# Side-chain replacements in a nanobody against a DUF7455 domain-containing protein

The target was a bacterial DUF7455 domain-containing protein.

Target sequence: MTTTLTAPTLSAEERCDRCGAQAYVRVLLPGGADLQFCGHHWSRHEEALRPQAEEIIDETHRLDAAPADGTDQPQN

Starting nanobody, numbered sequentially along the chain: QLQLVESGGGLVQAGGSLRLSCTASGSSALEGWFRQGPGKEREFVAYIFRNDGFTYYADSVKGRFTISRDNAKNTLYLQMNSLKSEDTAVYYCAAFVRGPNSNAVWGKGTRVTVSS

Computed backbone of the complex, before any changes:
Amino acid sequence: MTTTLTAPTLSAEERCDRCGAQAYVRVLLPGGADLQFCGHHWSRHEEALRPQAEEIIDETHRLDAAPADGTDQPQN
Amino acid sequence: QLQLVESGGGLVQAGGSLRLSCTASGSSALEGWFRQGPGKEREFVAYIFRNDGFTYYADSVKGRFTISRDNAKNTLYLQMNSLKSEDTAVYYCAAFVRGPNSNAVWGKGTRVTVSS
Repeated sequence: MTTTLTAPTLSAEERCDRCGAQAYVRVLLPGGADLQFCGHHWSRHEEALRPQAEEIIDETHRLDAAPADGTDQPQN
Repeated sequence: QLQLVESGGGLVQAGGSLRLSCTASGSSALEGWFRQGPGKEREFVAYIFRNDGFTYYADSVKGRFTISRDNAKNTLYLQMNSLKSEDTAVYYCAAFVRGPNSNAVWGKGTRVTVSS
């Protein structure tokens, strides 16, 4: 039993707006646009979206672990 | 200086169509259309991504409006079909430029009035 899990903000029912696969990123843009992406399509759109986003919920850690060089990395 | 100029607005009967144009000099990765109806806040209509042409629409216009871009002419378009009185607004094009905060360049707006 582990006590370090963080409940995901994005459930398995949330779908990528581009392709319909499970979404791991949700982006709020100006004007109230609310977009969701799988890891693949987030990577294609991140450069355009990140500087414009009012809020980003990024749960892509659930798909791939960041390289662990030390102990200060996020645990999720 | 980066300038955006909209055109194509006018008076149209419900069920009609209009095409808006926006001349957008420069190279922005994300462009879009917004609108502001009487007494309302400005609202999102559509986005288009320069890198792959992906488009995203507000639910209220999905299936009726089409955003497109002619990259050779640096011109952004909004084809509006099946217009409703609720579509009456000033329409603005926007180009989202890189910067430390969300920086957008806005056009002056073009008025669309849909009568029944």

All structures were generated by a model, and all effects on binding were predicted from them rather than measured.

## Trial 1: A29→S

Here A29→S sharply lowered predicted binding relative to the starting design, which served as the reference. Binder A29 had rested against A48 in a target helix, whereas the serine variant could not be placed reliably. Serine adds only a hydroxyl, so this small nonpolar contact may have had little tolerance for extra polarity or size.

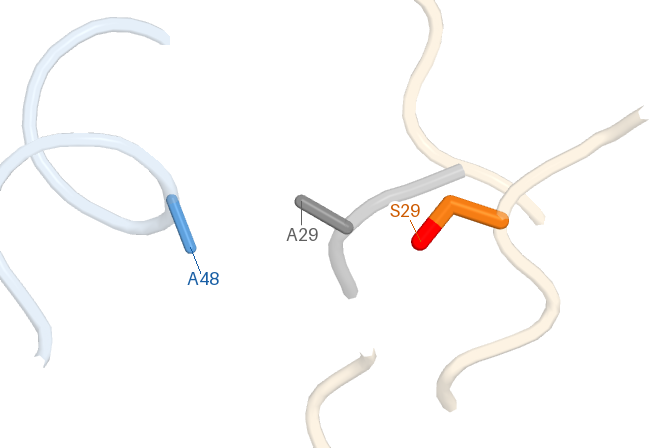
A29→S beside target A48, overlaid on the reference pose, with the old side chain gray, the new one orange and the target residue blue. Here and below, any dashes link polar atoms that lie close in one sampled model; the text counts only contacts that most of the models share.

## Trial 2: Y47→D

With Y47→D introduced, the predicted affinity fell steeply. Binder Y47 had lain against target L29 and A33 and formed a hydrogen bond to the backbone of target P30. The variant had no dependable binding geometry. Aspartate was probably too short, and too costly to strip of water, to replace a ring on this nonpolar patch.

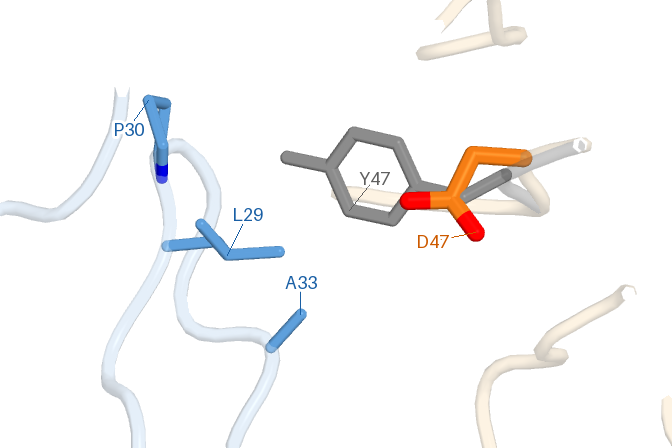
Y47→D overlaid on the reference pose, with target L29, P30 and A33.

## Trial 3: A29→W

Given A29→W, the model expected greatly diminished binding. The alanine's contact with target A48 gave way to an uncertain arrangement of the two proteins. Since a small polar residue and a large aromatic one had both fared badly, the site seemed to favor a compact nonpolar group.

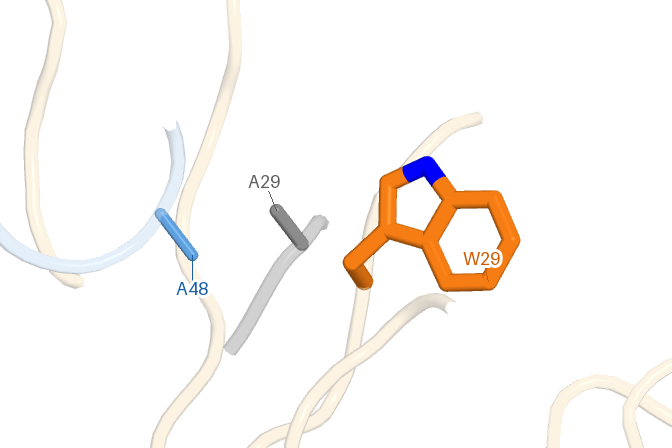
A29→W overlaid on the reference pose, next to target A48.

## Trial 4: F49→R

F49→R left the binder's modelled hold far looser than that of the reference. Binder F49 had nestled among target L35, H45, A48 and L49, a largely hydrophobic surface between strand and helix. No convincing complex emerged with arginine, plausibly because its charge would have been buried without a partner.

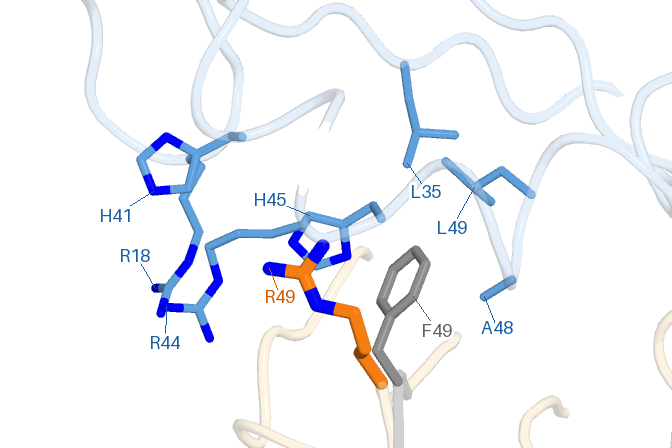
F49→R overlaid on the reference pose, among target residues including L35, H45, A48 and L49.

## Trial 5: Y47→N

Here Y47→N greatly lowered predicted binding. The model could not settle on a placement once the tyrosine's contacts with target L29, P30 and A33 were removed. Asparagine is neutral, so charge alone was unlikely to explain the earlier aspartate result. Both residues lacked tyrosine's shape and reach.

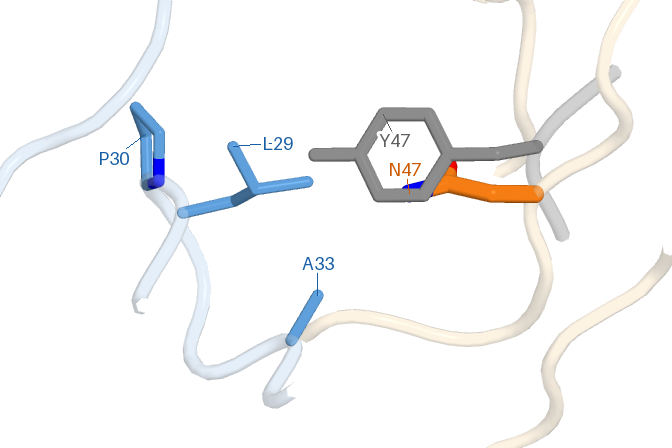
Y47→N with target L29, P30 and A33.

## Trial 6: F54→E

With F54→E introduced, the computed affinity fell. Binder F54 had leaned on target D17, R18 and H45, while the variant's position on the target was uncertain. Although polar, arginine and histidine offer flat faces to an aromatic ring. Glutamate presumably forfeited that packing and may also have been repelled by target D17.

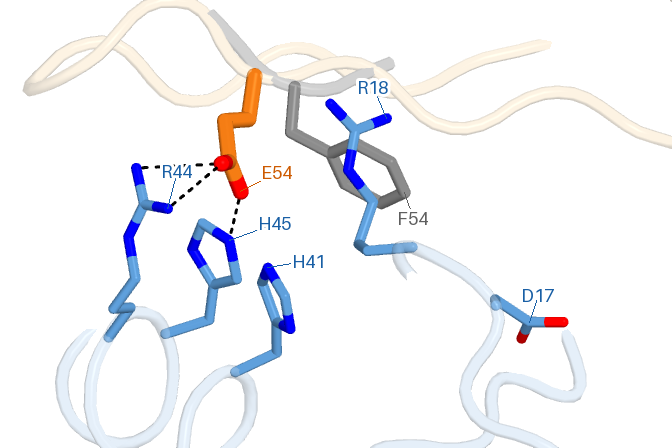
F54→E with target D17, R18, H41, R44 and H45.

## Trial 7: Y56→E

Given Y56→E, the expected binding was much diminished. Binder Y56 had covered target D17, A33, D34 and L35 and made a hydrogen bond to the D34 backbone. The variant yielded no trustworthy pose. Glutamate removed a broad ring and brought a negative charge toward two aspartates, and either could have contributed.

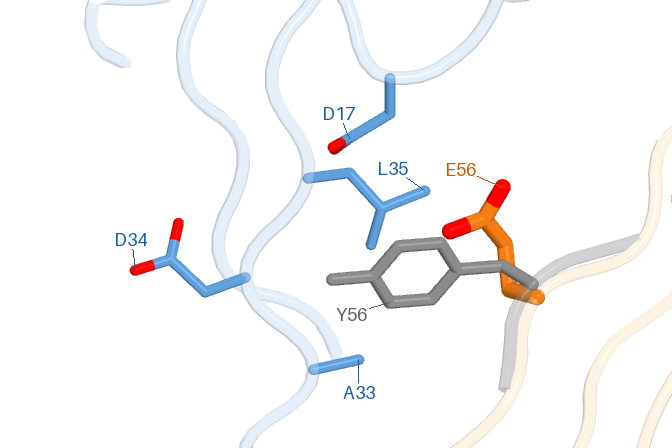
Y56→E overlaid on the reference pose, with target D17, A33, D34 and L35.

## Trial 8: N51→S

N51→S left the predicted hold on the target looser. Binder N51 had formed a hydrogen bond to the backbone of target R44, and the serine variant could not be positioned with confidence. Serine can also make hydrogen bonds, but its shorter side chain may not have spanned the gap.

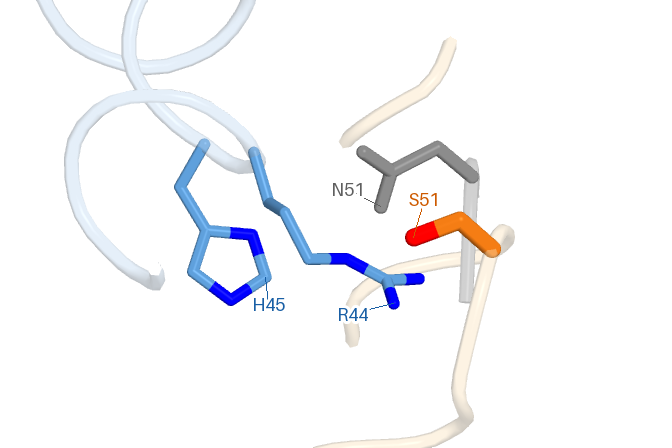
N51→S with target R44 and H45.

## Trial 9: F54→W

Here F54→W raised predicted binding, and the variant became the reference. Binder W54 kept the phenylalanine's contacts with target D17, R18 and H45 and extended to target L35 and F37. The larger ring system apparently preserved the aromatic packing that glutamate could not supply, while covering more hydrophobic surface.

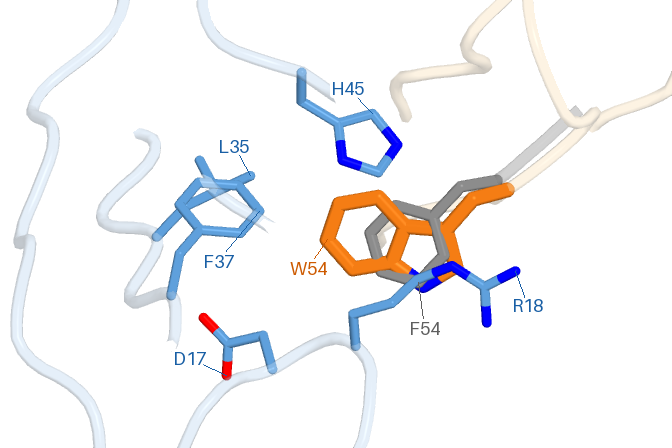
F54→W with target D17, R18, L35, F37 and H45.

## Trial 10: A29→S

With A29→S introduced into the W54 reference, the predicted affinity dropped sharply. The alanine had still been touching target A48, and serine again left the complex poorly defined. The added packing at binder position 54 did not appear to make this site more tolerant.

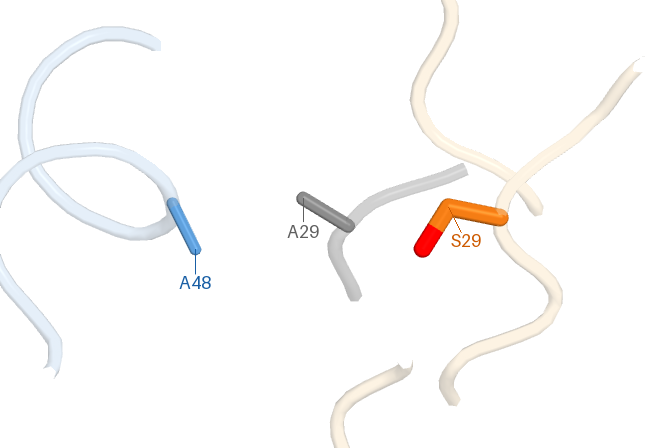
A29→S overlaid on the reference pose, beside target A48.

## Trial 11: F49→N

Given F49→N, the model expected far weaker binding. In the reference, binder F49 sat against target H45, A48 and L49, but no reliable arrangement was found with asparagine. A neutral amide thus seemed, like arginine, a poor substitute for a hydrophobic ring on this helix face.

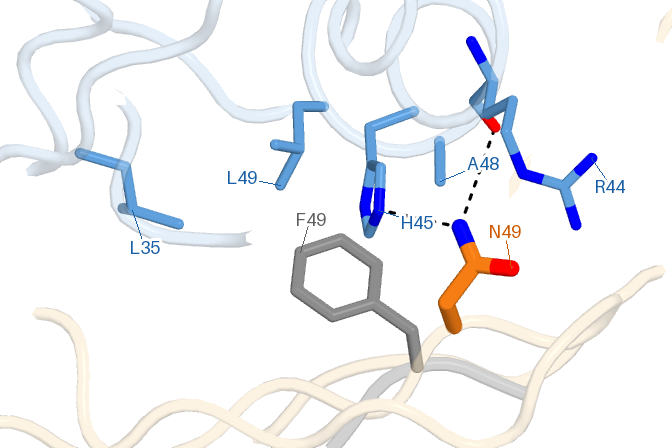
F49→N with target L35, R44, H45, A48 and L49.

## Trial 12: S102→Y

S102→Y left the modelled hold about as it was, and the replacement was not kept. Binder S102 had made a hydrogen bond to target Q52, whereas tyrosine lay against target P51 and Q52. Elsewhere, binder Y47 lost its hydrogen bond to the target P30 backbone and its packing against target A33, and binder D52 lost its hydrogen bond to target H45. The new packing may have roughly offset these losses.

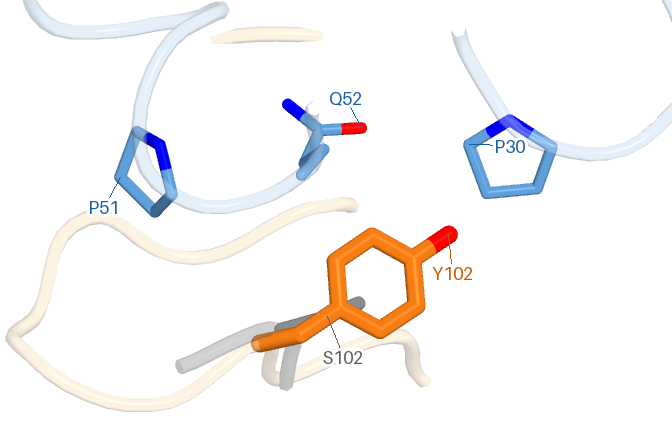
S102→Y with target P30, P51 and Q52.

## Trial 13: L30→N

Here L30→N lowered predicted binding by a wide margin. Binder L30 had only grazed target A48, L49 and Q52, yet the variant lacked a credible pose. Such light contacts did not explain so large a loss. The leucine may have supported the binder's own loop or sheltered nearby nonpolar contacts.

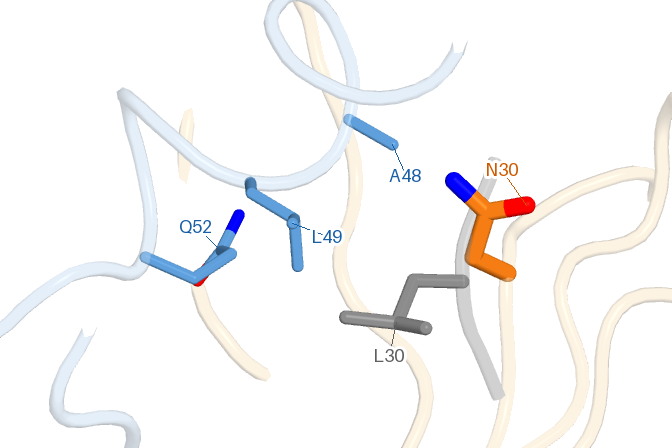
L30→N overlaid on the reference pose, with target A48, L49 and Q52.

## Trial 14: F49→S

With F49→S introduced, the computed affinity fell far below that of the reference. The ring that had met target H45, A48 and L49 was gone, and the binder's placement became doubtful. Small, polar serine would probably have left this hydrophobic space unfilled.

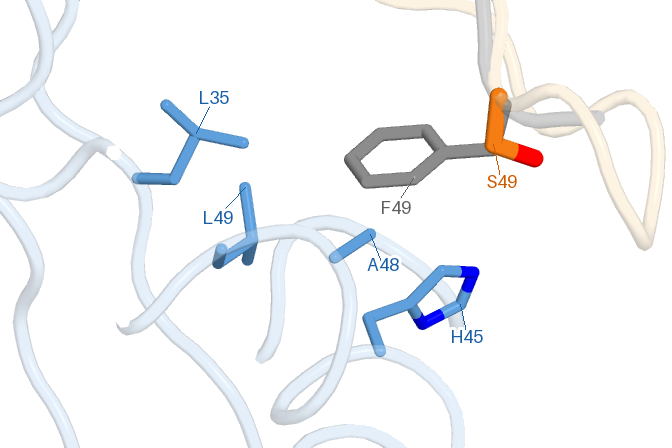
F49→S overlaid on the reference pose, with target L35, H45, A48 and L49.

## Trial 15: N103→P

Given N103→P, the model expected improved binding, and the design carrying both W54 and P103 became the reference. Binder N103 had merely brushed target Q52, and proline made no persistent contact with the target. Its neighbor S102, however, gained a hydrogen bond from its own backbone to target Q52.

Proline restricts backbone rotation and may have held the loop in a shape suited to that bond. The contacts alone did not account for the net gain, since there were also losses: the hydrogen bonds from binder Y47 to the target P30 backbone and from binder D52 to target H45, and the packing of binder R98 against target E47.

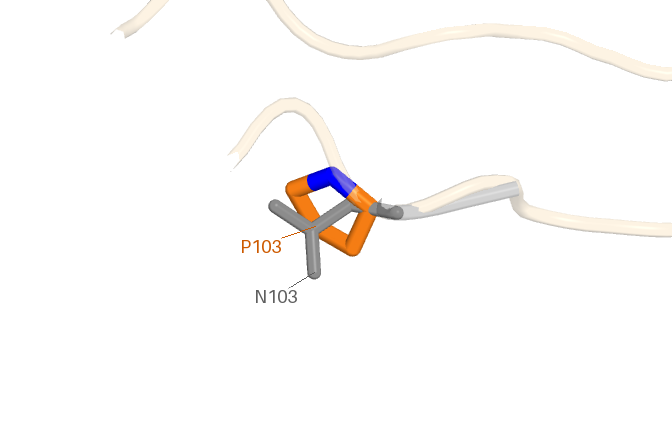
N103→P, with no target residue near enough to be drawn.

## Trial 16: S102→G

S102→G left the predicted hold looser than in the new reference. Binder S102 had touched target P51 and formed hydrogen bonds to target Q52 through both backbone and side chain. Glycine maintained no regular contact. Unlike the tyrosine tried earlier, it offered no packing in exchange for serine's hydroxyl, and it may also have made the loop more flexible.

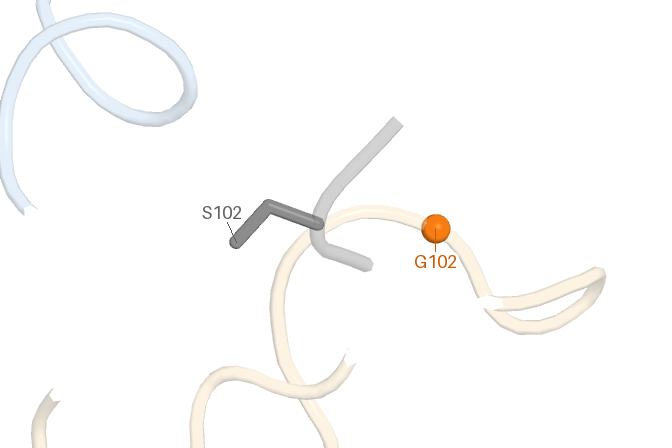
S102→G, with the reference binder overlaid on the new pose and no target residue near enough to be drawn.

## Trial 17: F49→T

Here F49→T strongly lowered predicted binding. Without the phenylalanine against target H45, A48 and L49, the model again reached no secure placement. Threonine has a methyl group that serine lacks, but this was apparently far too little nonpolar surface to stand in for the ring.

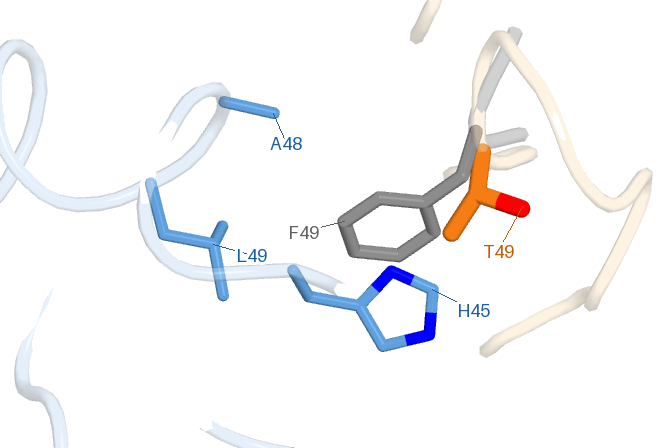
F49→T overlaid on the reference pose, with target H45, A48 and L49.

## Trial 18: F96→T

With F96→T introduced, the predicted affinity fell steeply. Binder F96 had pressed against target Q52, whereas threonine only skimmed target A48. The binder shifted on the target, and the backbone of binder S102 lost its hydrogen bond to Q52. The ring may therefore have braced the binding orientation as well as supplying a contact.

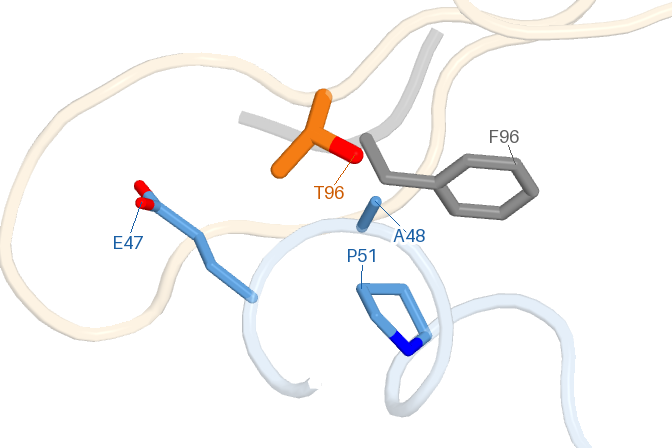
F96→T, with the reference binder overlaid on the new pose, near target E47, A48 and P51.

## Trial 19: Y47→W

Given Y47→W, the model expected greatly diminished binding. In this reference, binder Y47 made only glancing contact with target L29, P30 and A33. Tryptophan settled against L29, but binder W54 lost its contact with target L35. The bulkier ring may have disturbed the fit nearby, although these modest changes did not fully explain the size of the loss.

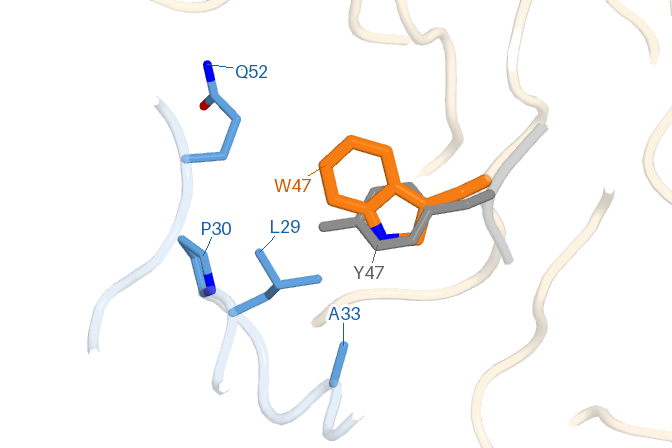
Y47→W with target L29, P30, A33 and Q52.

## The design carrying F54→W + N103→P

The best design overall carried F54→W + N103→P. Its predicted binding was far better than that of the starting nanobody, and its interface was modelled with moderate confidence.

Final sequence: QLQLVESGGGLVQAGGSLRLSCTASGSSALEGWFRQGPGKEREFVAYIFRNDGWTYYADSVKGRFTISRDNAKNTLYLQMNSLKSEDTAVYYCAAFVRGPNSPAVWGKGTRVTVSS

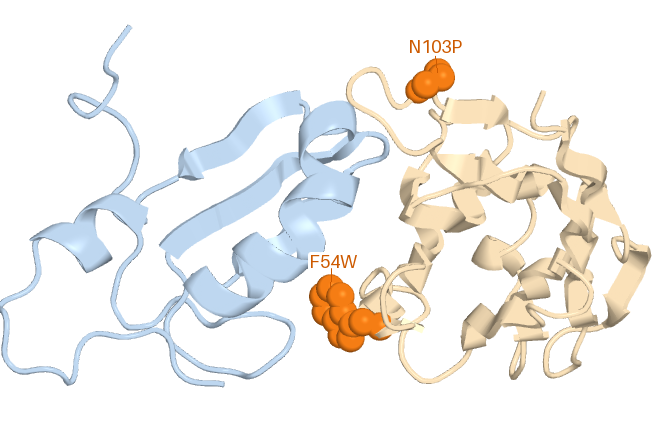
The whole final complex, with the target pale blue, the binder pale orange and the side chains from F54→W + N103→P as orange spheres.

## What the predictions favored against this target

The predictions favored an interface built on aromatic side chains. Binder F49 covered the target helix at H45, A48 and L49, binder Y56 met target D17 and L35 and bonded to the D34 backbone, and binder F96 lay against target Q52. At binder position 54, tryptophan was preferred, reaching target L35 and F37 as well as D17, R18 and H45.

Around these rings, the favored binder residues were a compact alanine at 29 against target A48, an asparagine at 51 reaching the target R44 backbone, and a side chain at 102 able to engage target P51 and Q52. Proline at 103 was preferred, perhaps for loop shape. Binder F44 contacted target G31 and A33, and binder D52 formed salt bridges with target R18 and R44, but neither was varied, so their importance remained untested.

The predictions argued against exchanging interface rings for charged or small polar residues, and against glycine at binder position 102. Extra bulk was no general remedy, as tryptophan was strongly disfavored at binder positions 29 and 47. Nor did light contact make a position safe to change: binder L30 and Y47 were preferred to every replacement tried.